The binder covers a surface of the ferric uptake regulation protein from Burkholderiales that is made of a helical face and the short strands and loop beside it. Nonpolar patches lie there among charged and polar side chains.

Target sequence: MASDKIELKDSGLKVTFPRLKILDVFRNSEQRHLTAEDVYRLLMADNIEIGLATVYRVLTQFEQAGLLKRNQLGSNKAVYELNDGERHHGHLVCSKTGEVKEFHDPQIEKRLHKIAEEMGYTLSEYTINVFATPKA

Starting binder, a 76-residue minibinder: SSSKPLGNGRYYYDFFFPGKITLKIVKKVAKKLKKKFPKAKILKVSENKEGTVNLQMIVTKEELDYFFDLLEKELQ

The predicted pose of the binder on its target:
């Protein structure tokens, strides 16, 4: 709560009730990648009355301010996650349902470090989106 | 990211709206936005076969806030 207020102010955003509650959703969620509808449902589950349009508004403001990252997953879905500066990490996206599962593979990461170094760069962050269908 | 600054205070926005935010609602709100702010540019309003609406527009932050004000009214 108090750290949320500081984070909002440091990002140039006035502290408002919808902003605090939506930031709380991302901090407390076991799922790292949330759609706007996921956020709306989580707020409703906690009996917090914030309209769906306000959720979209706040998510857009947070993305523009750098508090969240937005990832377009295919042609019909966007997910948001905290932009906490930590290295991320793969997303396995079900092509049929749009479900997102995280993965982290140290061998892939090691290879990306090597590629960056061979090209004269130090790797700072990466994202991998893998689109797949469930096995039968 | 979903927004791209274009200079002069305008941004390119790319939104995906599933569910309750329908094509009819988005077209209605976009029309009202354009009437209030003639310089707002609505580049694309389309719906996929799953019912997800894609809205692409070039607007200022003020115009976007008005869009969301209107959208909230429609979802009432």
């Amino acid at each position: 709560m108090a750290s949320d207020k500081i984070e909002l102010k440091d990002s140039g955003l006035k502290v408002t009730f919808p902003r605090l509650k939506i930031l709380d959703v991302f901090r407390n969620s076991e799922q790292r990648h949330l759609t706007a509808e996921d956020v709306y449902r989580l707020l409703m589950a906690d009996n917090i009355e914030i309209g769906l349009a306000t959720v979209y508004r706040v998510l857009t403001q947070f993305e523009q301010a750098g508090l969240l990252k937005r990832n377009q997953l295919g042609s019909n879905k966007a997910v948001y996650e905290l932009n906490d500066g930590e290295r991320h990490h793969g997303h396995l996206v079900c092509s049929k349902t749009g479900e997102v599962k995280e993965f982290h593979d140290p061998q892939i990461e090691k290879r990306l470090h090597k590629i960056a170094e061979e090209m004269g760069y130090t790797l700072s962050e990466y994202t991998i989106n893998v689109f797949a269908t469930p096995k039968a | 990211s979903s927004s791209k600054p274009l200079g002069n205070g305008r941004y390119y926005y790319d939104f995906f709206f599933p569910g309750k935010i329908t094509l009819k609602i988005v077209k209605k709100v976009a029309k009202k936005l354009k009437k209030k702010f003639p310089k707002a540019k609505i580049l694309k309003v389309s719906e996929n076969k799953e019912g997800t609406v894609n809205l692409q527009m070039i607007v200022t932050k003020e115009e976007l806030d008005y869009f969301f004000d209107l959208l909230e009214k429609e979802l009432q």

The structures and binding effects described here are model predictions, and experiments might show something different. Each candidate carries several mutations in the binder and is compared with the template, the best design up to that point.

The first candidate combines D69E and L75F in the binder's second helix. D69 forms a salt bridge with target R57, while L75 only grazes target L52 and A53. The pair is predicted to bind much more weakly. E69 hardly reaches R57, and the phenylalanine finds little to touch. Although binder E72 now pairs with R57, the original bridge may depend on the shorter reach of aspartate.

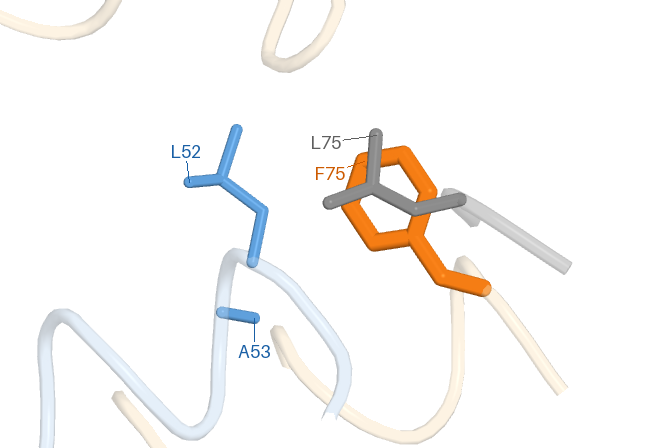
L75F beside target L52 and A53, with the old side chain in gray, the new one in orange and target residues in blue. These views use one predicted model apiece and draw its polar contacts as dashes; the text counts only contacts that most of the models share.

F15M and L71M come next. F15, in the binder's second strand, rests on target T60, and L71, in the second helix, meets target A53. Predicted binding is weaker. M71 keeps its contact, but M15 has no lasting partner, and its neighbors D14 and F16 lose their backbone hydrogen bonds with the target. A rigid ring at position 15 may help seat the strand.

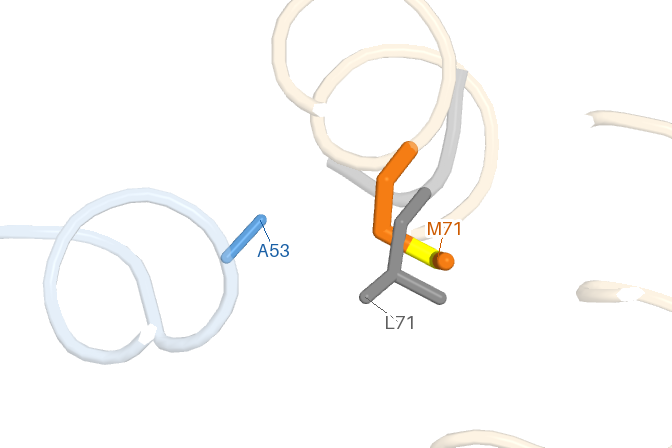
L71M beside target A53.

Another candidate carries Y11T, D14E, F17V and F68Y. Along the second strand, Y11 brushes target Q64, D14 makes a backbone hydrogen bond with target R70, and F17 lies against target Y56. F68 covers target Y56 and R57 from the helix. This design is predicted to bind much more weakly, and it cannot be placed reliably on the target. Altering both rings around Y56 is a plausible cause, though the other mutations may contribute.

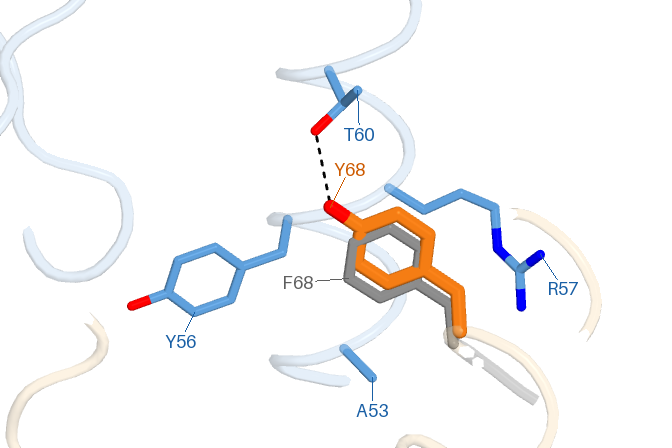
F68Y with target A53, Y56, R57 and T60.

Y13Q, F17W, P18V and D69E are then tried together. Y13 lies across target T60 and Q64 and hydrogen-bonds to the latter, while the loop residue P18 touches target E37. F17 and D69 engage target Y56 and R57, respectively. The prediction is for much weaker binding, with no dependable arrangement of the complex. So much of the interface changes at once that no single mutation can be blamed.

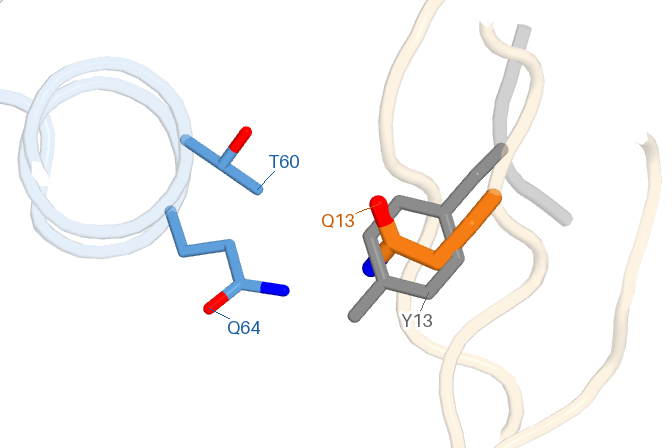
Y13Q beside target T60 and Q64.

E50S and D65Y replace two acidic residues. E50, in a loop, skims target N76, and D65, in the second helix, holds target R57 through a salt bridge and a backbone hydrogen bond. Modelled binding falls sharply. S50 remains peripheral, while Y65 leans on target R57 and Q61 without either bond. Contact with a ring is probably a poor substitute for a charge matched to the arginine.

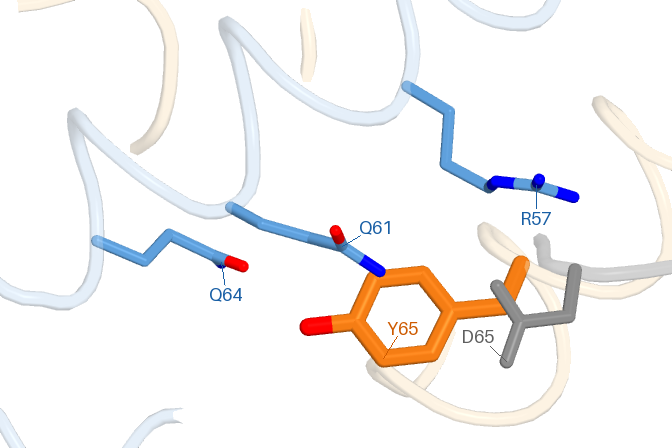
D65Y with target R57, Q61 and Q64.

The next candidate pairs Y13T with E72Y. Y13 spans target T60 and Q64, and binder E72 touches target A53 and hydrogen-bonds to target T54. It is predicted to bind more weakly. T13 makes no steady contact and Y72 only a faint one, and added hydrogen bonds from binder S2 and S3 apparently do not compensate. Threonine seems too short for the first site, and tyrosine poorly shaped for the second.

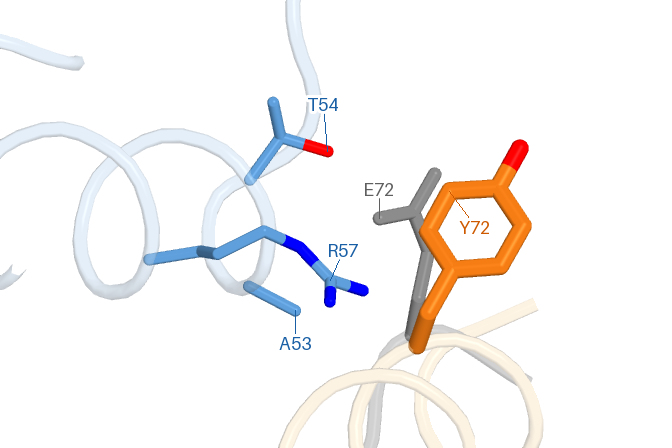
E72Y with target A53, T54 and R57.

Y11H, F15S, F16W and F68E exchange four aromatic residues. Y11 lies near target Q64, F15 on T60, and F68 on Y56 and R57. F16 contacts target Q72, S75 and N76 and makes a backbone hydrogen bond with Y56. Much weaker binding is predicted, and the binder's position becomes uncertain. Polar residues at 15 and 68 likely remove useful nonpolar surface, although their effects cannot be separated from the rest.

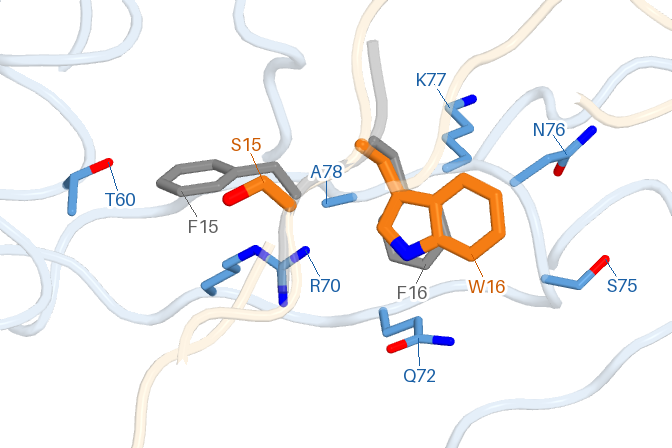
F16W and F15S, overlaid on the template's pose, with target T60, R70, Q72 and S75 through A78.

S2G and D14N follow. S2, near the binder's amino terminus, hydrogen-bonds to target E63 and touches R70, with which D14 makes its backbone bond. This candidate is predicted to bind more tightly and becomes the template. G2 has little contact, but N14 keeps the backbone bond and adds a hydrogen bond to target Q72. Binder S3 also gains a backbone bond with E63, and F16 reaches target K77. Asparagine's amide, which can donate as well as accept hydrogen bonds, may suit the neighboring glutamine.

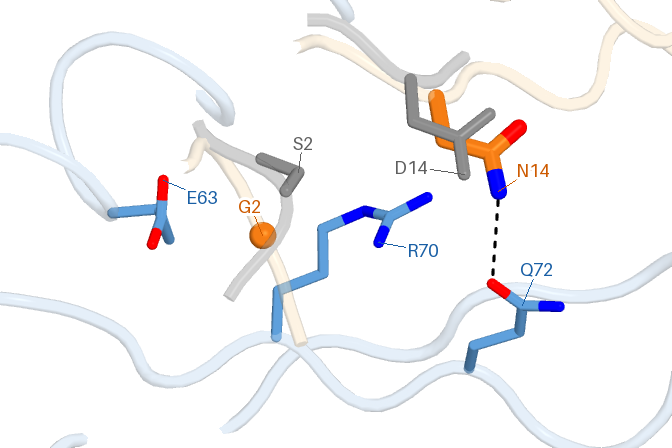
S2G and D14N with target E63, R70 and Q72.

On this template, a candidate introduces G2K, N14P, F16D and N48D. G2 sits lightly against target E63 and R70, N14 bonds to R70 and Q72, F16 spreads over the target's Q72 to K77 region, and N48, in the third strand, grazes N76. The design is expected to bind more weakly. K2 touches E63 and D16 hydrogen-bonds to Q72, but the backbone bonds at 14 and 16 disappear, as do the hydrogen bonds of binder S3. Proline lacks a backbone NH and aspartate offers little nonpolar surface, so both may loosen the strand.

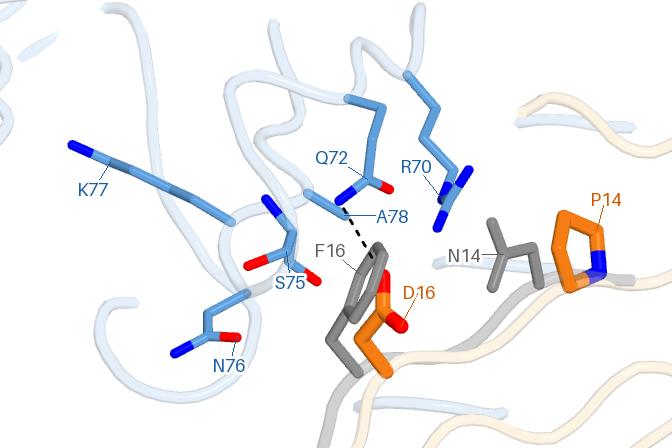
F16D and N14P with target R70, Q72 and S75 through A78.

S3V, N8G, F16L and T52V are tested next. S3, in the first strand, hydrogen-bonds to target E63 and Q64, and N8 lies in a loop with no regular target contact. F16 covers target Q72, S75, N76 and K77, while T52, in the fourth strand, just reaches N76. Tighter binding is predicted, and all four mutations join the template. V3 nestles against E63 and Q64, and binder S1 and G2 now supply hydrogen bonds to E63. L16 retains Q72, K77 and the backbone bond with Y56, and V52 settles against N76. Compact nonpolar side chains may fit these polar residues' carbon atoms well, but no mutation can take sole credit.

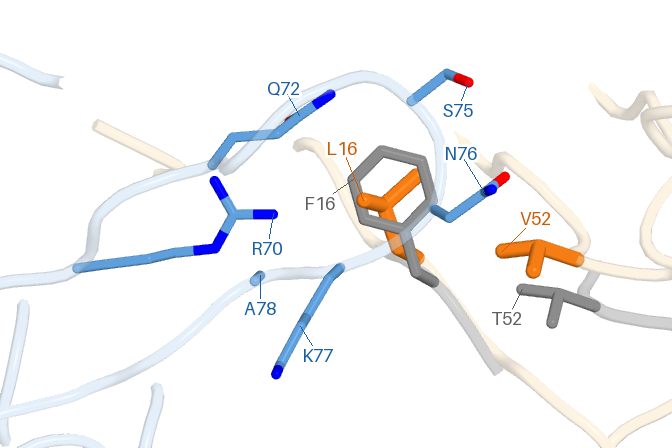
F16L and T52V with target R70, Q72 and S75 through A78.

The following candidate contains F17V, I21D, V52L and K61L. F17 and the loop residue I21 both contact target Y56, and I21 also meets target L52. Binder V52 touches N76, and binder K61, in the second helix, lies at the edge of target Q64. Computed binding is far weaker, and no reliable complex emerges. Shrinking F17 while placing a charge at 21 probably spoils the nonpolar patch around Y56.

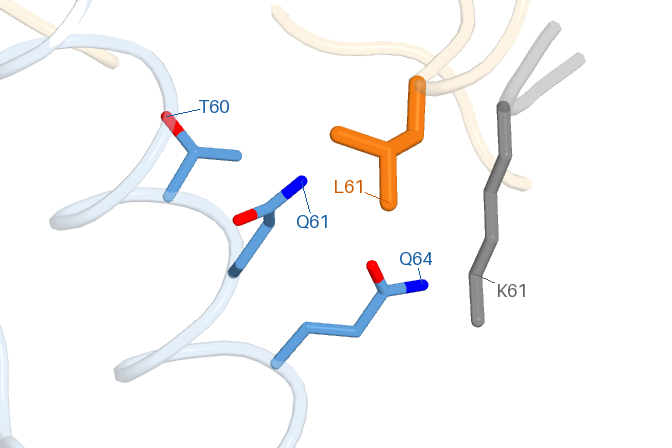
K61L with target T60, Q61 and Q64.

F17A and F68V change just the two rings that flank target Y56, of which F68 also lies along R57. This pair is predicted to bind much more weakly. The binder again has no well-defined position, which suggests that at least one of these large side chains is needed to anchor it.

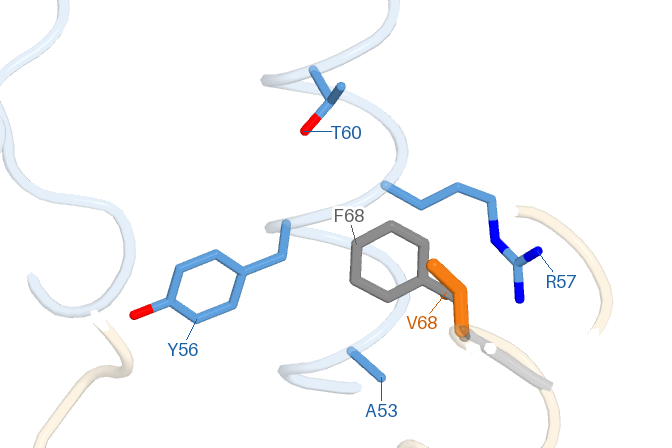
F68V, overlaid on the template's pose, with target A53, Y56, R57 and T60.

Y13P is then combined with L16F. Y13 contacts target T60 and Q64, and L16 contacts target Q72 and K77. The result is weaker predicted binding. F16 regains target S75 and N76, but P13 has no steady contact. Since phenylalanine at 16 was accommodated earlier, losing the tyrosine and putting proline in a strand is the likelier cause.

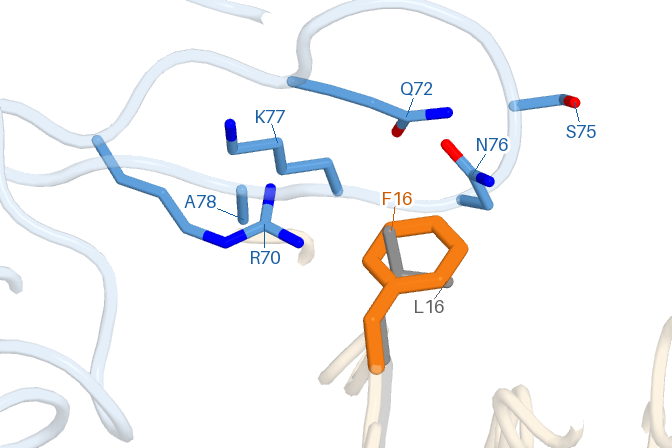
L16F with target R70, Q72 and S75 through A78.

G2S and A30V alter a residue that makes a backbone bond with target E63 and one in the first helix that has no regular target contact. Predicted binding is essentially unchanged, so the template stays. S2 adds a hydrogen bond to E63 and touches R70, while V30 remains uninvolved. Those extra contacts bring no evident benefit, which hints that the earlier gain from S2G and D14N owed more to the asparagine.

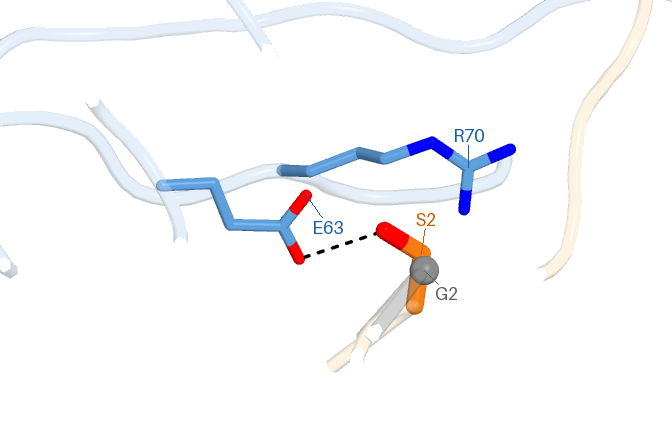
G2S with target E63 and R70.

A further candidate brings together I21L, E50D, D65E and L75S. I21 meets target L52 and Y56, E50 now rests on N76, D65 bonds to R57, and binder L75 skirts target L52 and A53. It is predicted to bind more weakly. L21 keeps both partners, D50 gains a hydrogen bond to N76, and S75 stays marginal. E65 keeps the salt bridge and bonds to target Q61, but loses the backbone bond with R57, while binder E72 loses its bond to the backbone of T54. The helix may sit slightly differently, though these mixed changes do not clearly explain the loss.

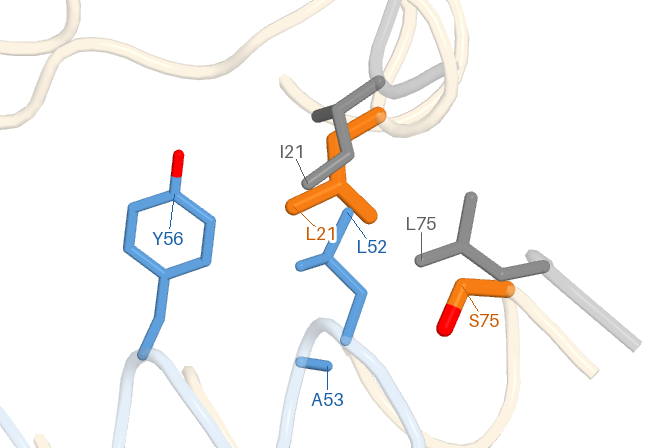
I21L and L75S with target L52, A53 and Y56.

Y13L and F17L put leucine in place of the rings that lie on target T60 and Q64 and on Y56, respectively. Binding is predicted to weaken. L17 still contacts Y56, but L13 scarcely reaches T60 and cannot reproduce the hydrogen bond to Q64. Nonpolar character alone seems insufficient at position 13.

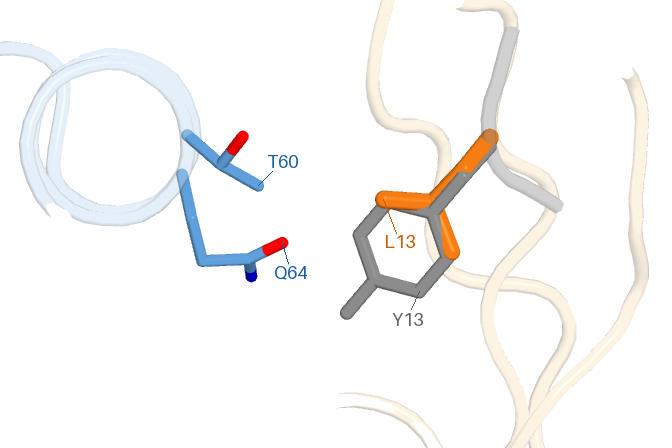
Y13L beside target T60 and Q64.

The best design overall carries S2G, S3V, N8G, D14N, F16L and T52V. It is predicted to bind much more tightly than the starting binder, with a confidently modelled interface.

Final binder: SGVKPLGGGRYYYNFLFPGKITLKIVKKVAKKLKKKFPKAKILKVSENKEGVVNLQMIVTKEELDYFFDLLEKELQ

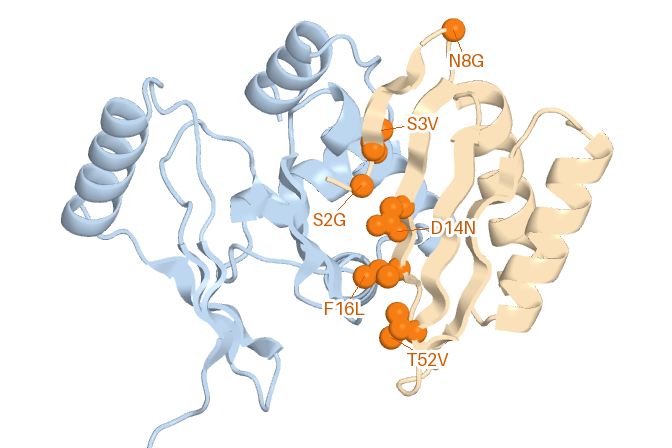
The final complex, with the target in pale blue, the binder in pale orange and side chains that differ from the start as orange spheres.

For this target, the predictions favor a nonpolar cluster around its L52, Y56 and T60, supplied by binder F15, F17, I21 and F68. They favor tyrosine at binder position 13, where it can both cover target T60 and hydrogen-bond to Q64. Target R57 appears best served by aspartates at 65 and 69, with binder L71 and E72 meeting the nearby A53 and T54. Along the second strand, the preferred design keeps backbone bonds with target R70 and Y56, an amide at 14 for target Q72, and a nonpolar residue at 16. Valines at 3 and 52 fit the margins, and position 2 accepts glycine or serine. The changes to avoid are proline at 13 or 14, small or charged residues in the nonpolar cluster, and longer or uncharged replacements for the aspartates facing R57. Because the mutations were tested in groups, these predicted preferences are firmer for each region than for any single residue.